The site on this Streptomyces acyl carrier protein posed a mixed chemical problem. Its helices presented nonpolar side chains, while acidic residues lay among them and in the adjoining loops. A binder had to cover the greasy surface without leaving charged groups stranded away from water or a partner.

Target sequence: MNDITREITEFLSAALRSEVGPDDDYFELGLADSLFALELVTFVEGRFSLIVEVEDLDLESFRTANRITRFVQRKTGSPEYIENR

Starting nanobody: QVQLQESGGGLVAAGGSLRLSCAASGNNSKFATMGWYRQAPGKERELVASINIFGITNYADSVKGRFTISRDNAKNTVYLAMASLKPEDTAVYYCAASRRLLPPSLALREEAWSYWGQGTQVTVSS

Computed backbone of the complex, before any changes:
Amino acid sequence: MNDITREITEFLSAALRSEVGPDDDYFELGLADSLFALELVTFVEGRFSLIVEVEDLDLESFRTANRITRFVQRKTGSPEYIENR
Amino acid sequence: QVQLQESGGGLVAAGGSLRLSCAASGNNSKFATMGWYRQAPGKERELVASINIFGITNYADSVKGRFTISRDNAKNTVYLAMASLKPEDTAVYYCAASRRLLPPSLALREEAWSYWGQGTQVTVSS
Repeated sequence: MNDITREITEFLSAALRSEVGPDDDYFELGLADSLFALELVTFVEGRFSLIVEVEDLDLESFRTANRITRFVQRKTGSPEYIENR
Repeated sequence: QVQLQESGGGLVAAGGSLRLSCAASGNNSKFATMGWYRQAPGKERELVASINIFGITNYADSVKGRFTISRDNAKNTVYLAMASLKPEDTAVYYCAASRRLLPPSLALREEAWSYWGQGTQVTVSS
């Protein structure tokens, strides 16, 4: 598990008071609400020094820690995608 | 270019009601956070209320229970229903918008809002 994913799962688990793994859909599990979505976006912006704009507020991008990690990597220009074009 | 246009201001007696509207137009006129500021003569501009795309609202203490913010995302419009108006509510009311989600601490900062309307005067007579 890379460092970005670890930090996100730790945040989710602490904030939701439940163990949240990298592929757990914590919205579908009923663990999160719209207020939590604001807290999550604020955490991601602050921790990873990025800007989440309205077009970025796609439900699929934030459903799991792994998806949030991909969002962070895309927005920060992280070096390596797996070469699969 | 984005334009924000307020309407619904005017003169109203104390205890009365008004409903402000702010329509966003132009390219990229979808916003994650919209809000209302006001500025009374001789005072600094202050946040009145904000609402985000998820429907989470925040209000200044001075207006809680009297004002209600709402939004119509299909029309790119934010509203401020103002009831039980007092003379101290007299101000120019400004619509503001951001393409970012603004938590309450950021919504209090004028520089966090990228788009502003021209303002509409609300005058509450005693």

Residues are numbered sequentially along each chain, not by an antibody scheme. All structures and changes in binding described here were computed, and none was measured.

In the starting model, the binder's CDR1 touched target Val54 through Lys30 and Ala32. In CDR2, Phe54 and Ile56 lay along the target helix carrying Ser34, Leu35, Ala37 and Leu38. CDR3 set Leu101 against target Leu38, Val41 and Leu57, while its Arg99 and Arg100 formed salt bridges with target Glu55 and Glu45, respectively. Each round made replacements in the binder and was compared with the best design so far.

## Round 1: Pro104Phe

Pro104Phe, in CDR3, left predicted affinity essentially unchanged. Neither proline nor phenylalanine made a lasting contact with the target, so the larger ring apparently had nothing to engage. The starting design was retained.

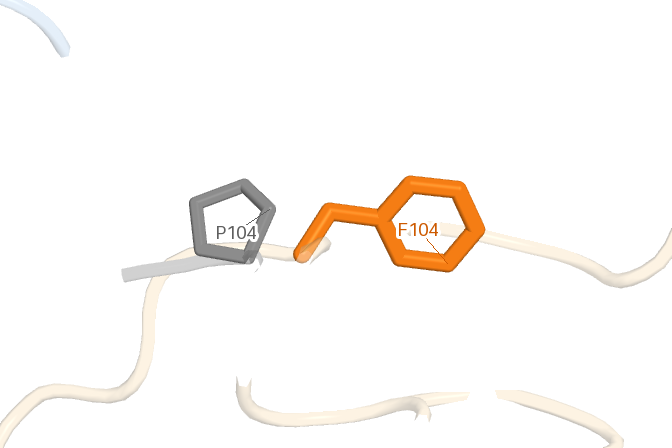
Pro104Phe, with no target residue near enough to draw; close-ups show the old side chain in gray, the new one in orange and target residues in blue. In every panel, a dashed line is a polar contact in that particular model; some don't hold up in repeat predictions, and the text doesn't count them.

## Round 2: Phe31Met, Phe54Trp and Pro103Ala

With Phe31Met in CDR1, Phe54Trp in CDR2 and Pro103Ala in CDR3, the modelled interface improved. Phe54 had rested on target Ser34 and Ala37. Trp54 reached a nonpolar pocket formed by target Phe27, Ala37, Leu40, Leu57, Leu59 and Phe62, and hydrogen-bonded to the Leu57 backbone. An indole suits such a pocket because it offers a broad hydrophobic face and an NH donor. Binder positions 31 and 103 only grazed the target before and after.

The binder also repositioned, bringing Ile53 against target Leu57 but losing Arg100's salt bridge and Arg99's backbone hydrogen bond to target Val54. Tryptophan was the likeliest contributor, although this round did not isolate it. All three replacements were carried forward.

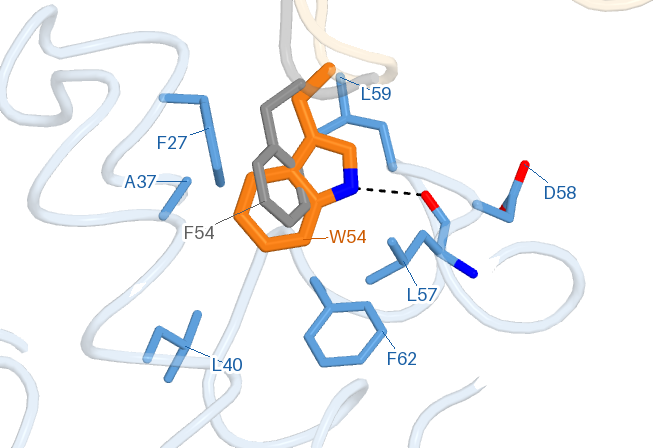
Phe54Trp with target Phe27, Ala37, Leu40, Leu57, Leu59 and Phe62, the old binder overlaid on the new pose.

## Round 3: Trp54Phe and Leu108Asp

Trp54Phe together with Leu108Asp, in CDR3, was predicted to weaken binding. Phenylalanine kept only target Ala37 and Leu57 and lost the backbone hydrogen bond, while binder position 108 had no stable contact in either form. The binder moved and recovered the arginine interactions lost in round 2, without making up the difference. The emptier pocket was a plausible cause, though a cost from Asp108 could not be excluded. Neither replacement was kept.

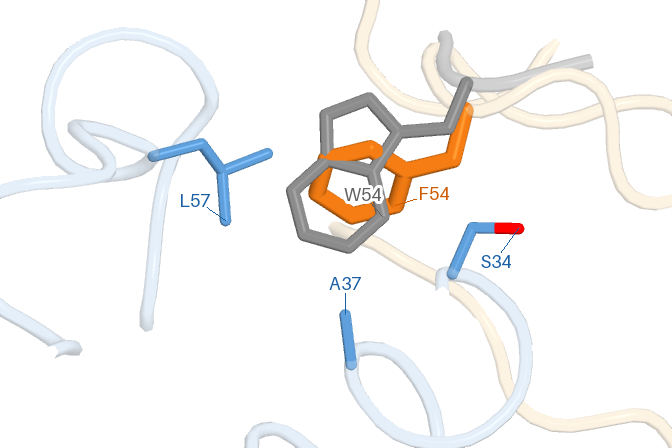
Trp54Phe with target Ser34, Ala37 and Leu57, the old binder overlaid on the new pose.

## Round 4: Asn58Thr

Asn58Thr, in CDR2, had no appreciable predicted effect. Asparagine had hydrogen-bonded to target Ser34, which threonine only brushed, suggesting that this bond contributed little by itself. Asn58 stayed.

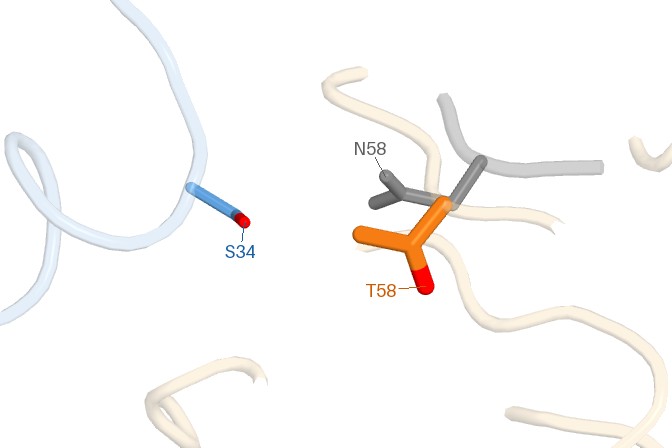
Asn58Thr beside target Ser34.

## Round 5: Trp54Leu

Predicted affinity decreased with Trp54Leu. Leucine touched target Ala37 and made a backbone hydrogen bond to Ser34, but gave up the rest of the pocket. The binder's Arg100 regained its salt bridge as Asn58 lost its hydrogen bond. Leucine seemed too small to stand in for the indole, and it was discarded.

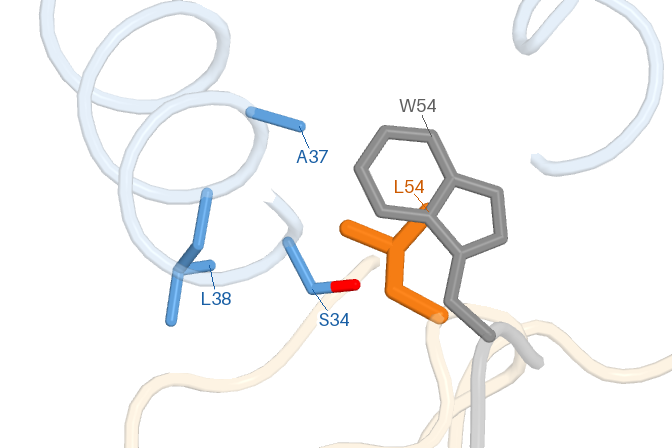
Trp54Leu with target Ser34, Ala37 and Leu38, the old binder overlaid on the new pose.

## Round 6: Pro104Phe

Pro104Phe, now made on the round 2 design, increased predicted affinity greatly. Here proline lay against target Ser34, and phenylalanine exchanged that contact for a backbone hydrogen bond. Neighboring binder Ala103 settled against target Leu35, while Lys30 lost touch with target Glu55.

Replacing proline frees a backbone NH and relaxes the loop's geometry, which may have helped. The contrast with round 1 suggested that the benefit depended on the loop already sitting near the target helix. Phe104 joined the best design so far.

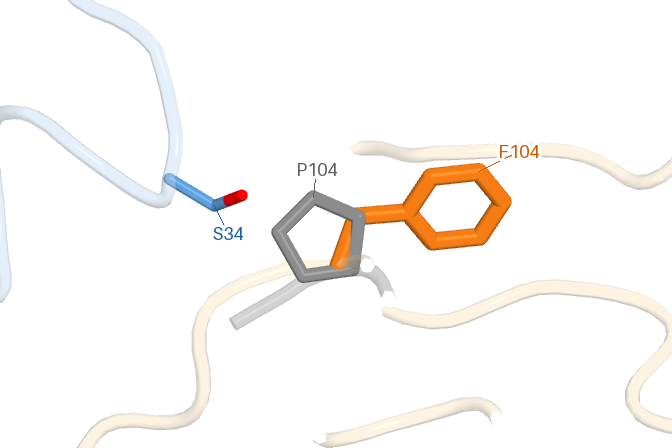
Pro104Phe beside target Ser34.

## Round 7: Phe104Ile

The predicted effect of Phe104Ile was negative. Isoleucine preserved the backbone hydrogen bond to target Ser34, so the contacts did not explain the decline, and that bond could not be the whole of phenylalanine's advantage. Phe104 was retained.

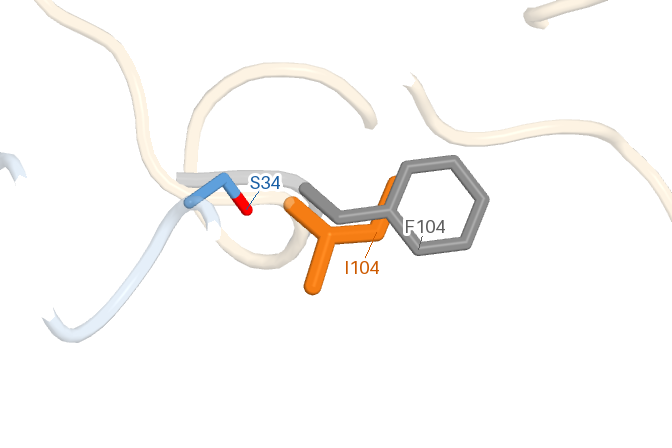
Phe104Ile beside target Ser34.

## Round 8: Trp54Leu

When Trp54Leu was made in the design carrying Phe104, the modelled interface deteriorated sharply. Leucine met only target Phe27 and Asp58 and made no hydrogen bond to the Leu57 backbone. Its placement differed from round 5, but again it appeared unable to fill the pocket and was dropped.

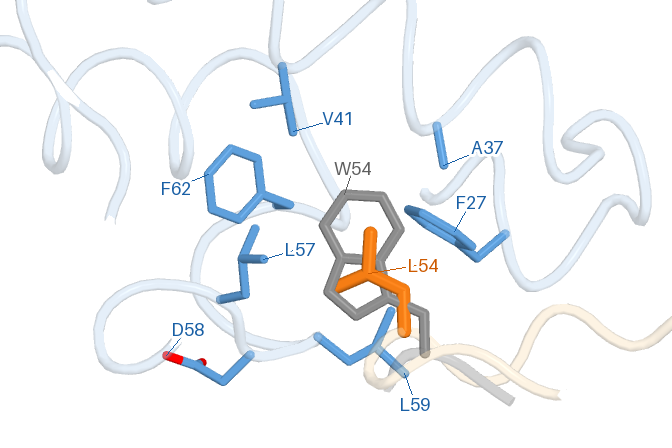
Trp54Leu with target Phe27, Ala37, Val41, Leu57, Asp58, Leu59 and Phe62.

## Round 9: Trp54Phe

Trp54Phe alone was predicted to weaken binding greatly. The ring reached target Phe27, Ala37, Val41, Leu57, Asp58, Leu59 and Phe62, but lost Leu40 and the hydrogen bond to Leu57. Nearby, binder Ile56 gained target Phe27, and Leu101 traded target Ala37 for Leu38. Since broad aromatic contact was insufficient, the indole's donor, its exact shape or both probably mattered. Trp54 stayed.

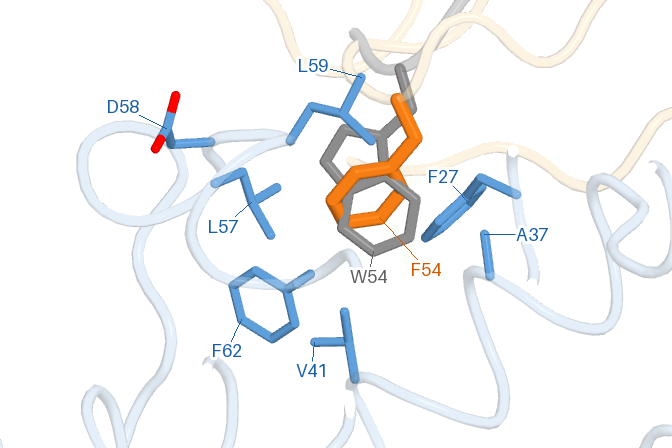
Trp54Phe with target Phe27, Ala37, Val41, Leu57, Asp58, Leu59 and Phe62.

## Round 10: Trp54Phe, Asn58Ile and Leu101Phe

Combining Trp54Phe, Asn58Ile and Leu101Phe caused a large decrease in predicted affinity. Phe54 again lacked target Leu40 and the Leu57 hydrogen bond, although binder Lys30 now bonded to that backbone. Ile58 leaned on target Ser34 without asparagine's hydrogen bond, and Phe101 touched the same target residues as leucine had: Ala37, Val41 and Leu57. Given round 9, losing tryptophan could account for the result, leaving the other two replacements unresolved. None was kept.

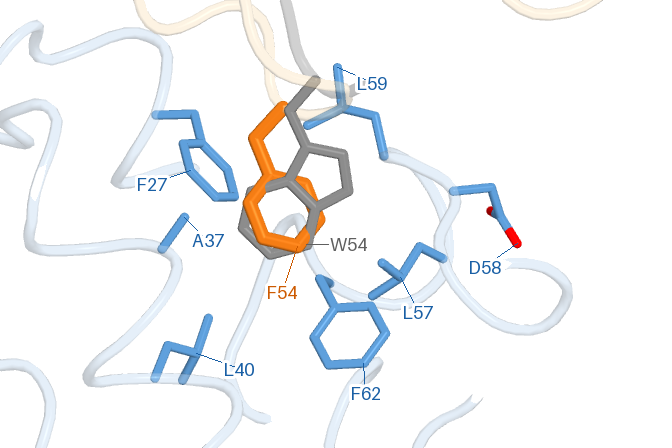
Trp54Phe with target Phe27, Ala37, Leu40, Leu57, Leu59 and Phe62.

## Round 11: Ala103Met

The modelled interface deteriorated with Ala103Met. Methionine added target Leu38 to alanine's contact with Leu35, and binder Trp54 picked up target Val41. However, the binder's Lys30 left target Val54, and Asn58 lost its bond to target Ser34. The added bulk may have disturbed the seating of the other loops. Ala103 was retained.

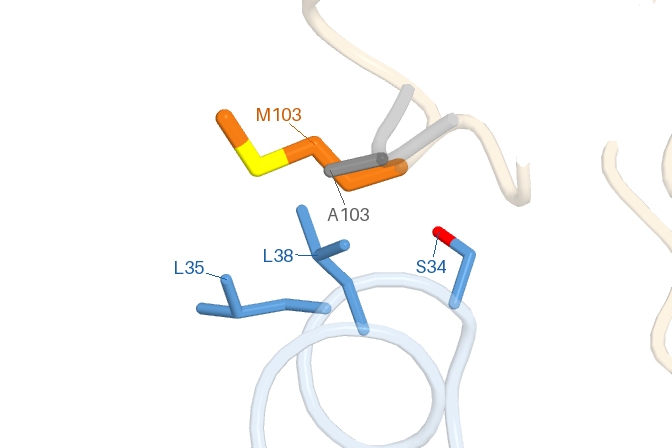
Ala103Met with target Ser34, Leu35 and Leu38.

## Round 12: Ile56Met and Leu101Phe

Ile56Met and Leu101Phe together were predicted to strengthen binding. Met56 kept isoleucine's contacts with target Ala32, Asp33 and Ser34 and extended to Phe27 and Ala37. Phe101 added target Leu38 to Ala37, Val41 and Leu57. The binder's Arg100 recovered its salt bridge to target Glu45, while Trp54 lost its packing against target Leu57 but kept the hydrogen bond.

A flexible methionine and a broader ring plausibly covered more nonpolar surface around the pocket, though their shares could not be separated. Both were carried forward.

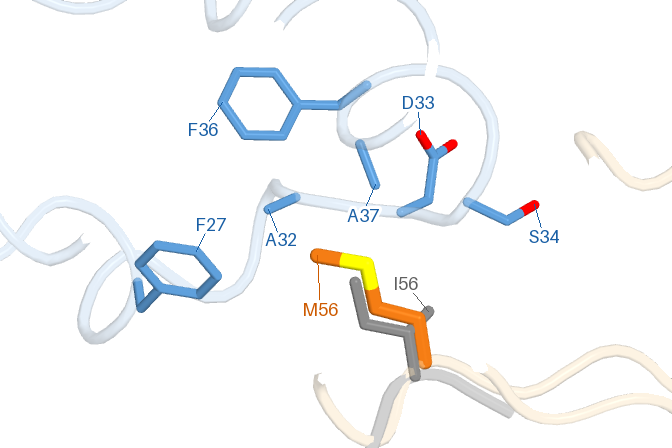
Ile56Met with target Phe27, Ala32, Asp33, Ser34 and Ala37.

## Round 13: Phe101Asp

Phe101Asp had a strongly negative predicted effect. Aspartate only skimmed target Ala37 and Leu38, abandoning Val41 and Leu57, and binder Trp54 lost target Leu40. A short carboxylate likely both uncovered this hydrophobic patch and brought unwelcome charge to an acidic protein. It was discarded.

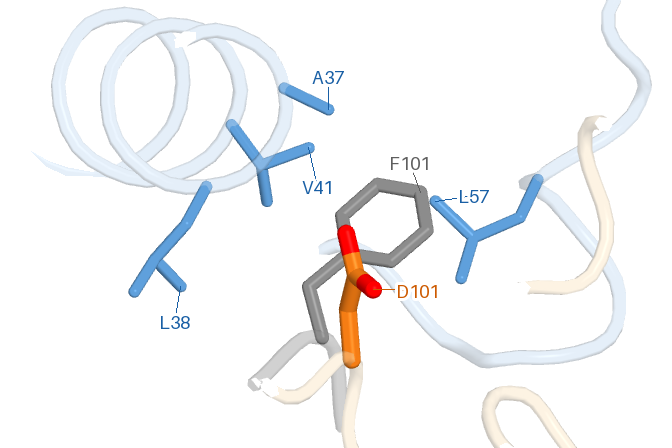
Phe101Asp with target Ala37, Leu38, Val41 and Leu57.

## Round 14: Arg99Tyr

Predicted affinity held about level with Arg99Tyr. The salt bridge to target Glu55 gave way to a glancing contact with target Val54, and binder Phe104 lost its hydrogen bond to target Ser34. Neither interaction appeared essential; the salt bridge may have gained little over leaving both charges in water. Arg99 stayed.

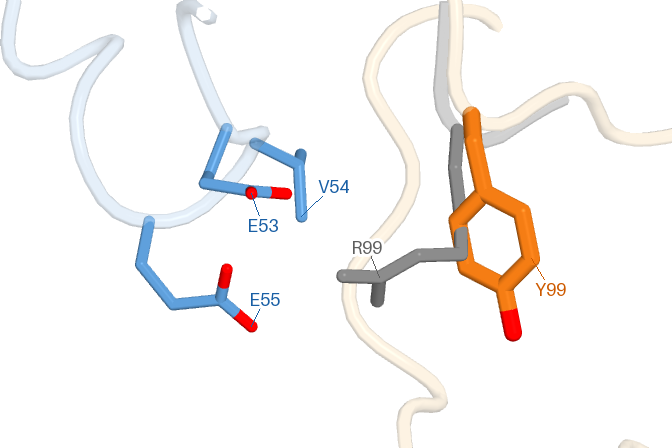
Arg99Tyr with target Glu53, Val54 and Glu55.

## Round 15: Ala103Ile

With Ala103Ile, predicted affinity decreased steeply. Like methionine, isoleucine touched target Leu38 as well as Leu35. Binder Asn58 and Phe104 both lost their hydrogen bonds to target Ser34, and Arg100 lost its salt bridge. Both larger side chains thus gained local contact at a cost elsewhere, suggesting limited room beside the helix. Alanine was kept.

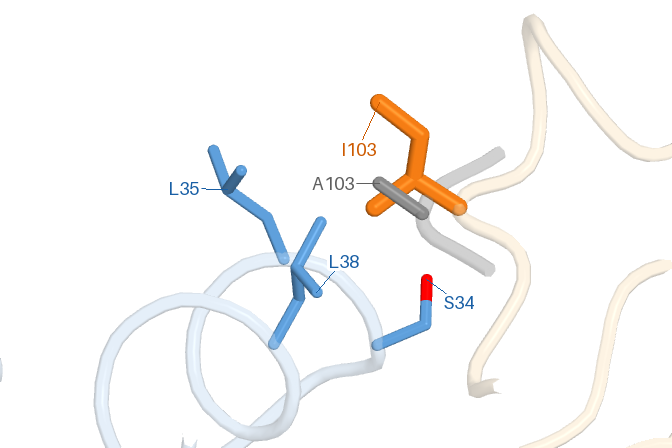
Ala103Ile with target Ser34, Leu35 and Leu38.

## Round 16: Phe101Ala

Phe101Ala made the modelled interface deteriorate severely. Alanine scarcely reached target Leu38 and Leu57, and the binder slid into a different position. Its Trp54 lost target Phe27 and Leu40 while gaining Leu38 and Leu57, and Ile53 left target Leu57. With no charge introduced, this pointed to a need for bulk at position 101, perhaps partly to keep tryptophan seated. Phe101 was retained.

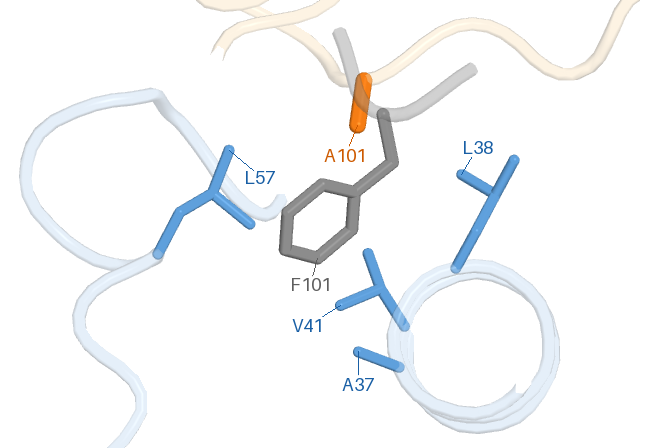
Phe101Ala with target Ala37, Leu38, Val41 and Leu57.

## Round 17: Trp54Tyr

The predicted effect of Trp54Tyr was strongly negative. No reliable binding arrangement emerged, so tyrosine's contacts could not be interpreted. Its hydroxyl sits differently from an indole NH and may have been ill suited to the nonpolar pocket. The replacement was dropped.

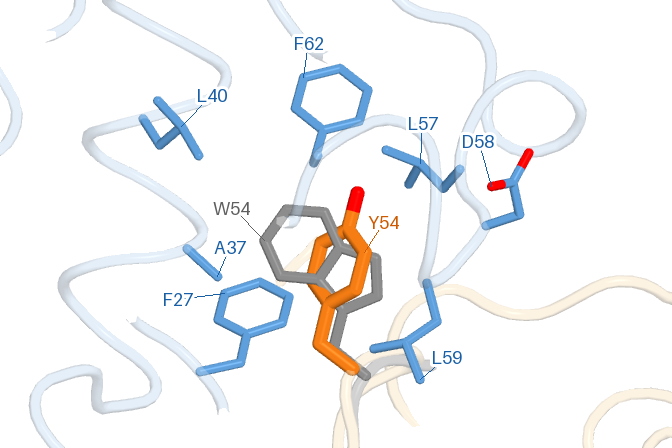
Trp54Tyr with target Phe27, Ala37, Leu40, Leu57, Leu59 and Phe62.

## Round 18: Met56Arg

Met56Arg was predicted to weaken binding drastically, and the binder's placement was again too uncertain to assign contacts. Methionine had lain against target Phe27 and Ala37 as well as Asp33. A bulky, charged group may have been hard to accommodate there despite the nearby acid. Met56 stayed.

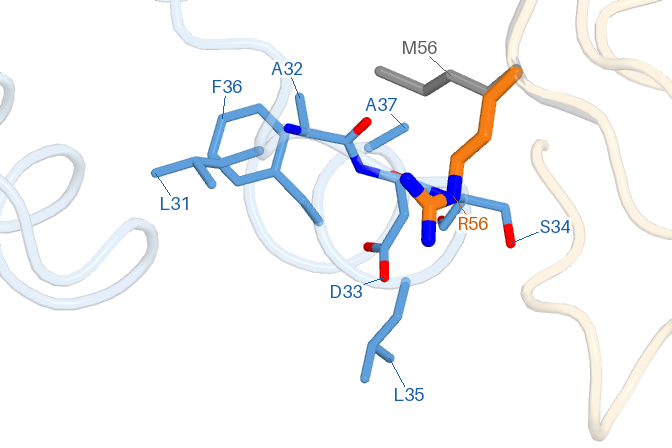
Met56Arg with target Phe27, Ala32, Asp33, Ser34 and Ala37, the variant overlaid on the earlier design's pose.

## The resulting design

The best design overall came from round 12 and carried Phe31Met, Phe54Trp, Ile56Met, Leu101Phe, Pro103Ala and Pro104Phe. Its interface was modelled with confidence, and its predicted affinity was far higher than at the start.

Final sequence: QVQLQESGGGLVAAGGSLRLSCAASGNNSKMATMGWYRQAPGKERELVASINIWGMTNYADSVKGRFTISRDNAKNTVYLAMASLKPEDTAVYYCAASRRFLAFSLALREEAWSYWGQGTQVTVSS

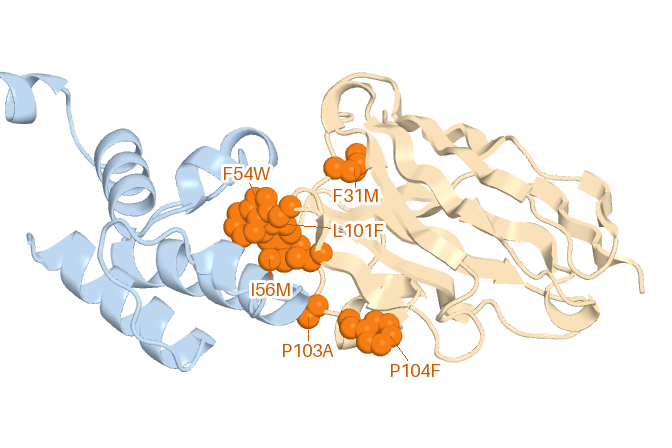
The final complex, with the target in pale blue, the binder in pale orange and side chains that differ from the start as orange spheres.

Above all, the predictions favored tryptophan at binder position 54, filling the target pocket of Phe27, Ala37, Leu40, Leu59 and Phe62 and hydrogen-bonding to the Leu57 backbone. Phenylalanine, leucine and tyrosine all fell short. Beside it, they favored a large hydrophobic residue at binder position 101, over target Ala37, Leu38, Val41 and Leu57, and an uncharged one at position 56. Phenylalanine and methionine were the preferred pair.

Along the target's Ser34 and Leu35, the models preferred a small alanine at binder position 103 and, once the loop lay close, phenylalanine at 104. The polar contacts of binder Asn58 and Arg99 looked dispensable, while Arg100's salt bridge was never tested directly. The changes to avoid, by these predictions, were replacing the tryptophan, shrinking position 101, enlarging position 103, and placing aspartate at 101 or arginine at 56.